# A minibinder against a PqqD family protein

The target is a PqqD family protein of the HPr-rel-A system from Aromatoleum, possibly a single domain of it.

Target sequence: MTLSVLHGRAFVFSPQWRDEGVSVLFDSNSGDYWLLSPLAREIVRHATEAGPADASAMIRHVGTQAVVLDGVDSGEATIRRVIDELVQLSILAHT

Starting binder, 66 residues: DEEEEEAEEIVEEIEELIAELRRDGELEDLRRGGIIRAVRARRRGRSWAEIFSLIMEFLEEAIRRR

Co-folded model of the target and the binder:
């Protein structure tokens, strides 16, 4: 199963709020924006930079970058939930 | 300036959302759990490219002041 940024999105990220690491994802084509956790931000960044990627490979890659997820017990299960949420929000798409 | 006003409105919405989440303790939960909050700007027919630059400038300023 391959994941990619939804076709037609032109994403840009705000700076992260210092203590919480939260940031805004803004789509300059639609005017939509979302408030992202550090984990969600890294997932979208990876998908944007790497292009279409296998979901398992993405989970492994993001999990190795999980330094921003201090305090998270399970990286994989949480990453899968966030990916599913990003797909539901039409930020990412299965291809 | 219509673009500047719209950009300021969006930034104010984002700042208020952040403040509300901080008061409720949800920002810490968001950081830990990876929760996504969706907020949408619904103004039809606008060129968002012009407004986007203003939004980012205002957000950078607001974040630096915190």
């Amino acid at each position: 199963m391959t994941l990619s940024v939804l076709h037609g999105r032109a994403f840009v990220f705000s700076p992260q709020w210092r203590d919480e690491g939260v940031s805004v994802l803004f789509d300059s084509n639609s005017g939509d924006y979302w408030l992202l956790s550090p984990l969600a931000r890294e997932i979208v960044r990876h998908a944007t930079e790497a292009g279409p990627a296998d979901a398992s490979a993405m989970i492994r890659h993001v999990g190795t970058q999980a330094v921003v997820l201090d305090g998270v017990d399970s990286g994989e299960a949480t990453i899968r939930r966030v990916i599913d949420e990003l797909v539901q929000l039409s930020i990412l798409a299965h291809t | 300036d219509e673009e500047e006003e719209e950009a300021e409105e969006i930034v104010e919405e984002i700042e208020e959302l952040i403040a509300e989440l901080r008061r409720d303790g949800e920002l810490e939960d968001l950081r830990r759990g990876g929760i996504i909050r969706a907020v949408r700007a619904r103004r039809r027919g606008r060129s968002w490219a012009e407004i986007f630059s203003l939004i980012m400038e205002f957000l950078e300023e607001a974040i630096r002041r915190r």

The binder has three helices and a short strand. Its R37 and V39 pair backbones with target L35 and Y33. Helix 1 rests on target W17, V24, Y33 and L35, helix 2 reaches target E20 and S37, and helix 3 covers target V12, P15 and F26.

All structures here are models, and every effect on binding is computed from them, not measured. Swaps always name binder residues and are made on the working design, the best so far.

## The central strand and its flanks

What does G33R/A38K/M56I/R66Q do to the starting design?

Prediction: a gain. Binder K38 hydrogen-bonds backbone to backbone with target Y33, which alanine only grazed, and Q66 forms a backbone hydrogen bond with target R18. Binder I56 keeps target V12 but trades F13 and S14 for F26, while R33 makes little contact. No single swap can take the credit, and all four carry forward.

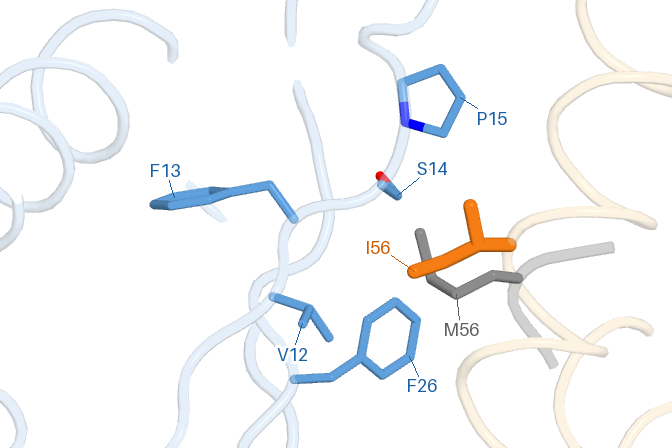
M56I near target V12, S14 and F26, with the old side chain gray, the new one orange and target residues blue. Only one of the repeated predictions is pictured each time, with dashes for its possible hydrogen bonds; the text counts only contacts that most of the models share.

What happens with I35R, in the loop before the strand?

Prediction: the design ranks higher. The isoleucine lay against target W34, L36, L86 and L89. Arginine leaves that hydrophobic patch and anchors its backbone to target S37, despite the like charge of target R81 nearby. Binder G34 also bonds to S37, binder R32 to target D73, and binder I36 picks up target W34. The benefit probably comes from this resettling of the loop. I35R joins the working design.

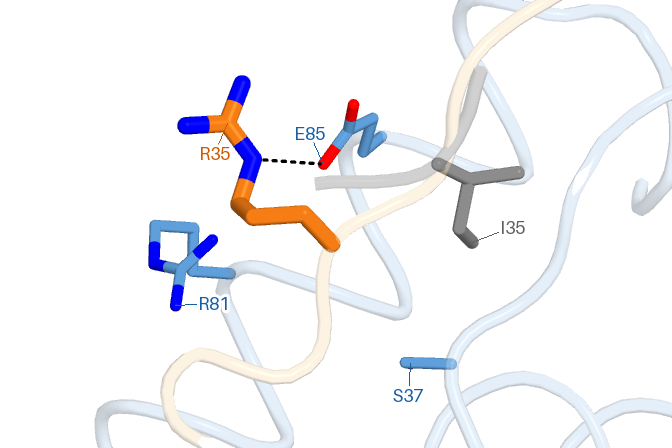
I35R near target S37, R81 and E85, with the old binder laid onto the new pose.

How does E28L/R35Y/A41D compare?

Prediction: a loss. Binder Y35 sits against target L36 and L89 and hydrogen-bonds to E85, but gives up the backbone bonds to S37. Binder R32 lets go of target D73, D41 loses alanine's contact with target G31, and L28 has no lasting partner. Undoing the loop arrangement may contribute, and R35 stays.

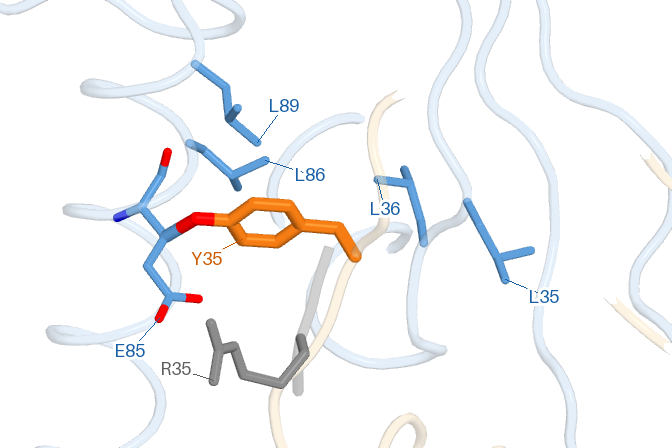
R35Y among target L36, E85 and L89, with the old binder laid onto the new pose.

What about R43I, in the loop after the strand?

Prediction: the effect is negative. The arginine had no stable partner. Isoleucine reaches target G31 and Y33, but binder F52 loses those same two residues. The two side chains may compete for one surface, and the swap is set aside.

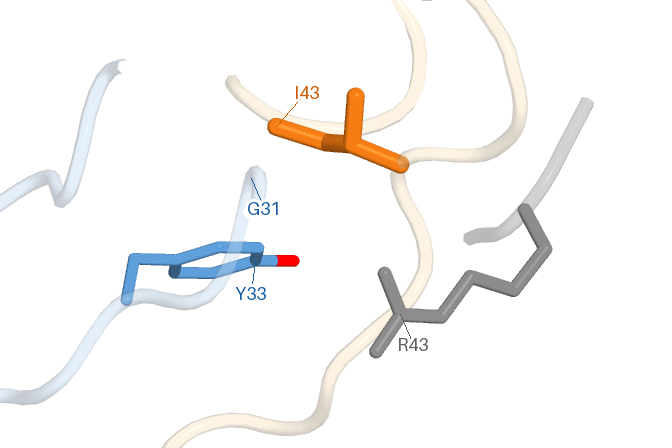
R43I beside target G31 and Y33, with the old binder laid onto the new pose.

## The face around target F26

Where does L30M/R43I/W48K rank?

Prediction: about level with the working design. Binder M30 adds target V22 and L36 to leucine's contacts. Binder I43 meets target F26 and Y33 and pairs backbones with G31, while K48 covers tryptophan's contacts plus target S30. Binder F52 again loses target Y33. The added contacts bring no net advantage, so nothing is kept.

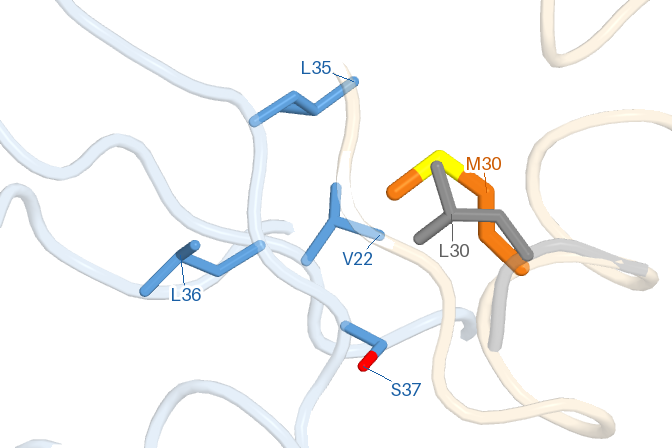
L30M beside target V22, L35, L36 and S37.

What does F52Q do in helix 3?

Prediction: it impairs binding. The phenylalanine spanned target F26, D27, S28, G31 and Y33. Glutamine retains F26, reaches V12 and hydrogen-bonds to S28, but loses the rest. A polar amide probably fits poorly against the hydrophobic V12 and F26, so F52 remains.

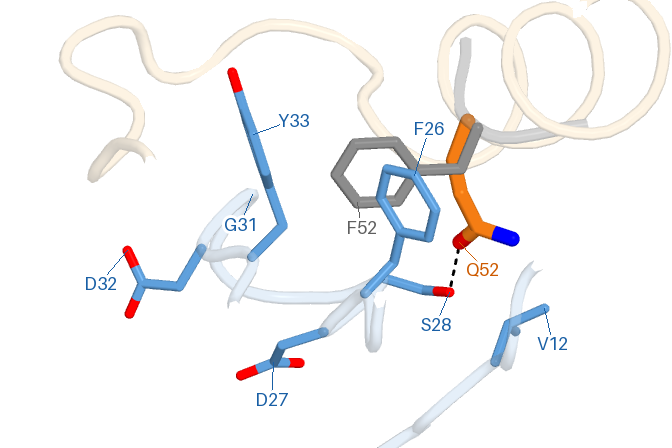
F52Q near target V12, F26, S28 and Y33.

How does W48F fare?

Prediction: it is inferior by the score. Tryptophan touched target S28 and G31, whereas phenylalanine reaches only G31, and binder F52 slips off target G31 and Y33. The shorter reach may matter more than aromatic character, since lysine kept S28 in a design that held level. W48 is retained.

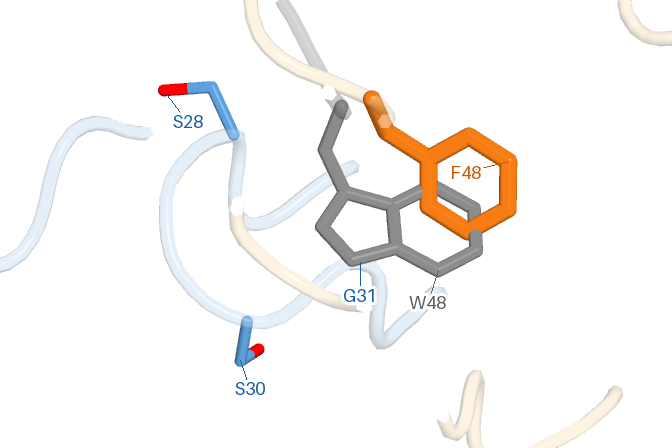
W48F near target S28, S30 and G31.

What comes of L30M/R43I/F52V?

Prediction: the combination improves binding. Binder V52 confines itself to target V12 and F26, while I43 lies against target F26 and Y33 and pairs backbones with G31. Binder K38 and R42 form salt bridges with target D32, and M30 adds target L36.

R43I alone was a loss, so context matters. A smaller hydrophobic residue at binder position 52 plausibly makes room for I43, although F52V is not tested alone. All three swaps enter the working design.

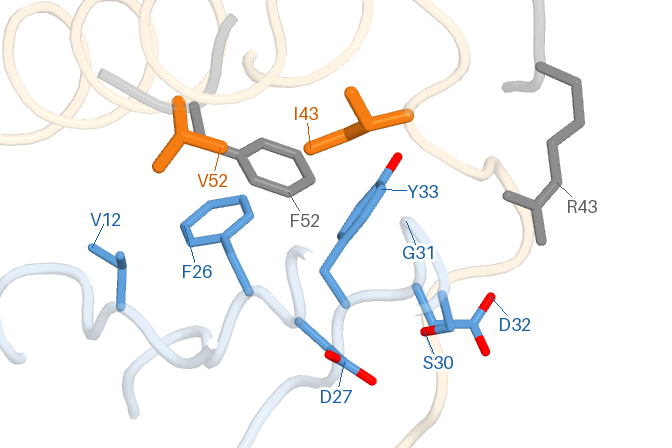
F52V and R43I near target V12, F26, G31 and Y33.

## Helices 1 and 2 and their neighbors

What follows from the charge reversal R22E?

Prediction: the design ranks lower. Arginine formed a salt bridge with target E20. Glutamate finds target R18 instead, and binder L27 and R31 both lose E20. The original pair seems to hold this target loop against helix 2, which the replacement does not do. R22 stays.

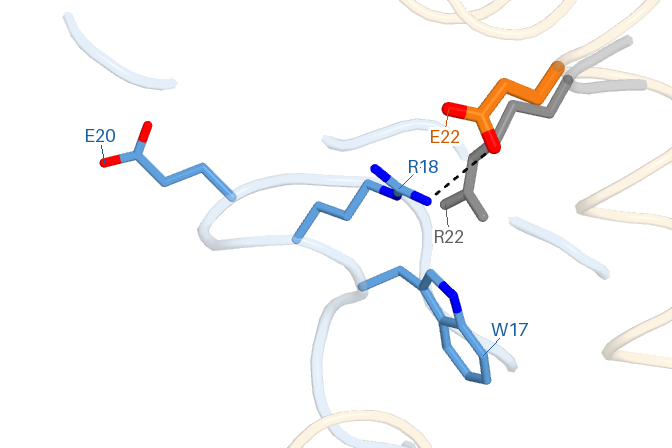
R22E near target W17, R18 and E20.

What is the effect of I14M/R32N/R37L?

Prediction: negative. Binder M14 exchanges target W17 for F26, and N32 loses the backbone bond to target D73. Binder L37 preserves the pairing with target L35, but binder K38 loses its salt bridge to target D32. The cost cannot be pinned on one swap, and none is adopted.

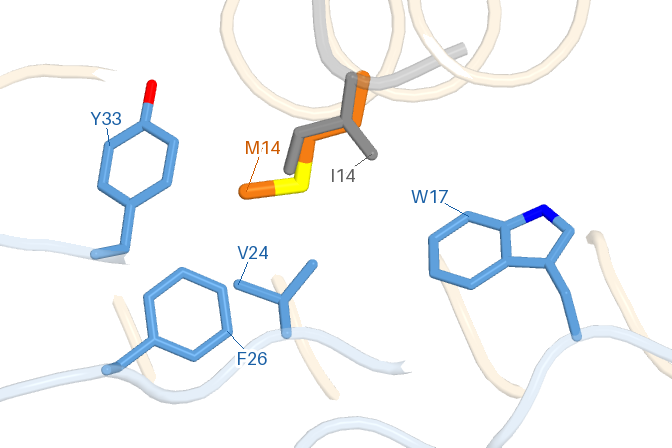
I14M among target W17, V24, F26 and Y33.

And L27Q/G34A/R37Y/I43V?

Prediction: a large loss. Binder A34 touches target V82 in place of glycine's backbone bond to S37, and Y37 no longer pairs with target L35. Binder V43 loses isoleucine's hold on target F26, G31 and Y33, while Q27 loses target V22. Several backbone anchors fail together, which may explain the size of the drop. The working design stands.

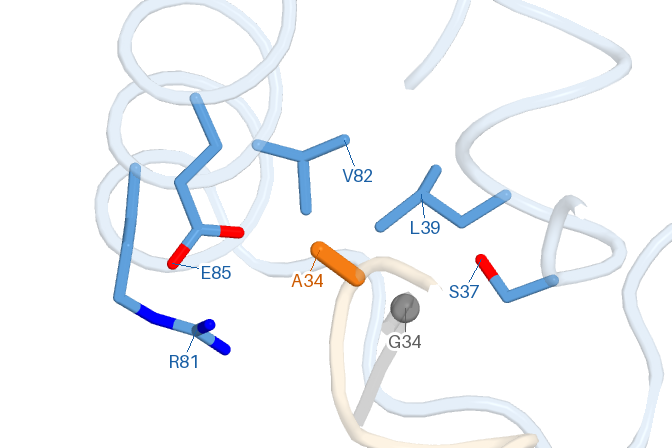
G34A near target S37, R81 and V82.

## The strand's edges and the outer loops

How does R22K/R42D/Q66E perform?

Prediction: it is inferior by the score. Binder K22 keeps the positive charge but scarcely reaches target E20, and E66 loses its hydrogen bond to the backbone of target R18. Binder D42 makes a backbone hydrogen bond with target D32, yet the salt bridges from binder positions 38 and 42 both vanish. An acid probably suits this acidic neighbor poorly. These swaps are dropped.

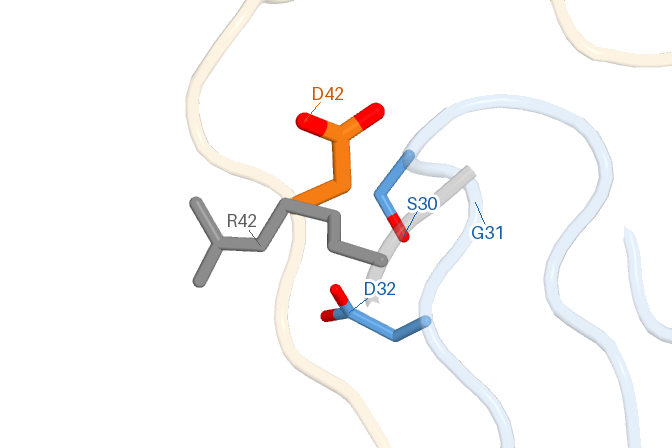
R42D near target G31 and D32, with the old binder laid onto the new pose.

What does R35V/K38G/V52F bring?

Prediction: a loss. Binder V35 retains only part of the backbone bonding to target S37. Binder G38 gives up the salt bridge to target D32 and the packing against W34. With phenylalanine back at binder position 52, I43 loses target F26. That fits the idea of crowding without isolating it, and the design is not kept.

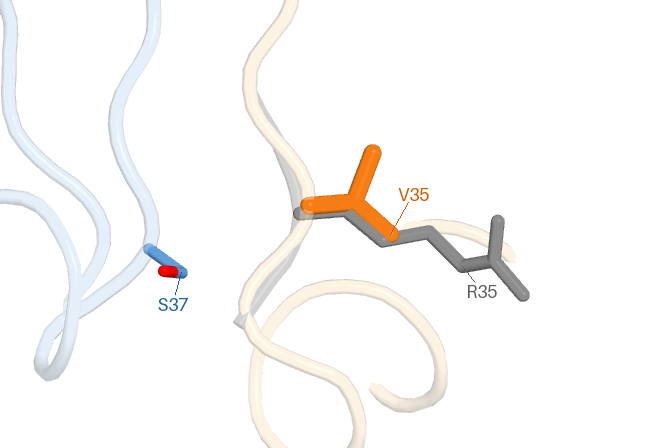
R35V beside target S37.

What changes with V39L?

Prediction: essentially no change in rank. Leucine keeps the backbone pairing with target Y33 and adds W34 and L35. However, binder I36 loses target W34 and binder I43 loses target F26, so the extra bulk may only redistribute contacts. V39 remains.

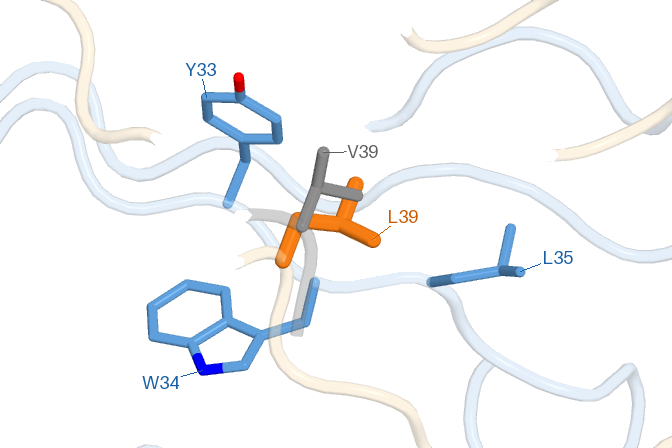
V39L against target Y33, W34 and L35.

Where does L21Y/A41R/R42L land?

Prediction: roughly a tie. Binder R41 takes over the salt bridge to target D32, while L42 pairs backbones with target G31 and lies against Y33. Binder Y21 gains target L35, but binder I10 and I14 lose target Y33 and V24, respectively. The positive charge apparently can move by one position. The working design is unchanged.

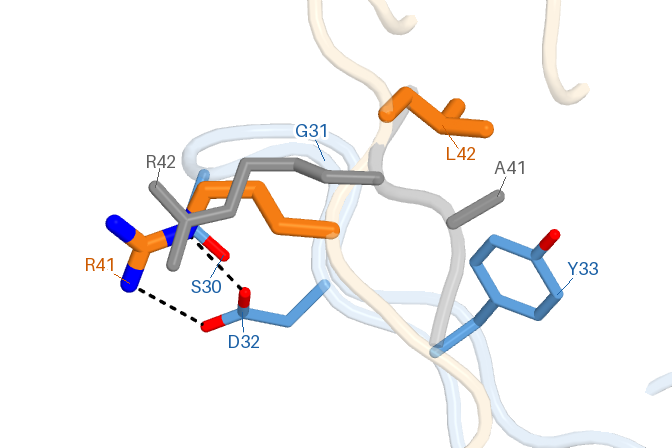
R42L and A41R near target G31, D32 and Y33.

What results from G34P/I43V/L59S/Q66F?

Prediction: the design ranks far lower. Proline has no backbone NH and a restricted geometry. At binder position 34 it loses the bond to target S37, and the neighboring backbone bonds to target D73 and R81 disappear. Binder V43 again loses its contacts, S59 hardly reaches target W17, and F66 keeps a backbone bond to target R18. Both large losses change G34 and I43 together, so their shares cannot be separated. None of these swaps is kept.

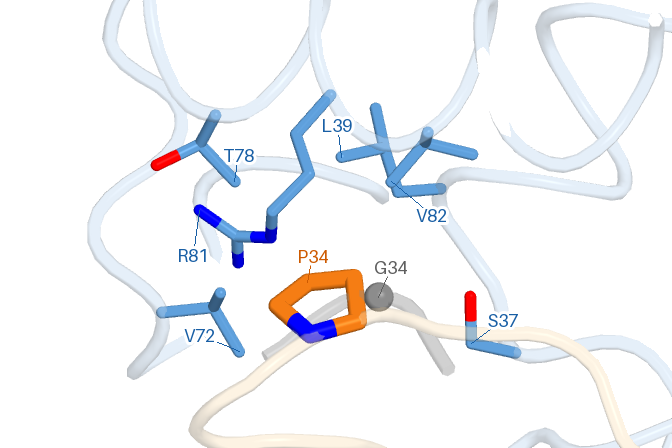
G34P near target S37, T78, R81 and V82.

## The whole interface

The best design carries L30M/G33R/I35R/A38K/R43I/F52V/M56I/R66Q. It ranks far above the start, and its predicted interface is confident.

Final sequence: DEEEEEAEEIVEEIEELIAELRRDGELEDMRRRGRIRKVRARIRGRSWAEIVSLIIEFLEEAIRRQ

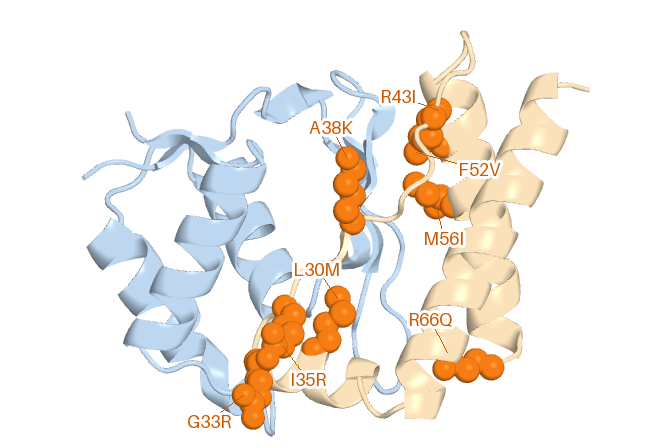
The final complex, with the target pale blue, the binder pale orange and side chains that differ from the start as orange spheres.

The predictions favor a binder held by its backbone, with positions 34–35 bonded to target S37, 37 to L35, 39 to Y33 and 43 to G31. Glycine at binder position 34 and arginine at 35 suit this arrangement, while I36 covers the hydrophobic patch of target W34, L36, L86 and L89.

Around that core, they favor hydrophobic side chains that fit together. Binder I43 and a compact V52, alongside the long W48, cover target F26. Binder I14, I18, L59 and I63 surround target W17. At the edges, they favor arginine at binder position 22 for target E20, and positive charge at 38 and at 41 or 42 for target D32.

They disfavor acids facing those two target residues, glutamine at binder position 52, phenylalanine at 48, and I43 together with F52. Above all, they count against combinations that replace G34 and shorten I43, even when new contacts appear elsewhere.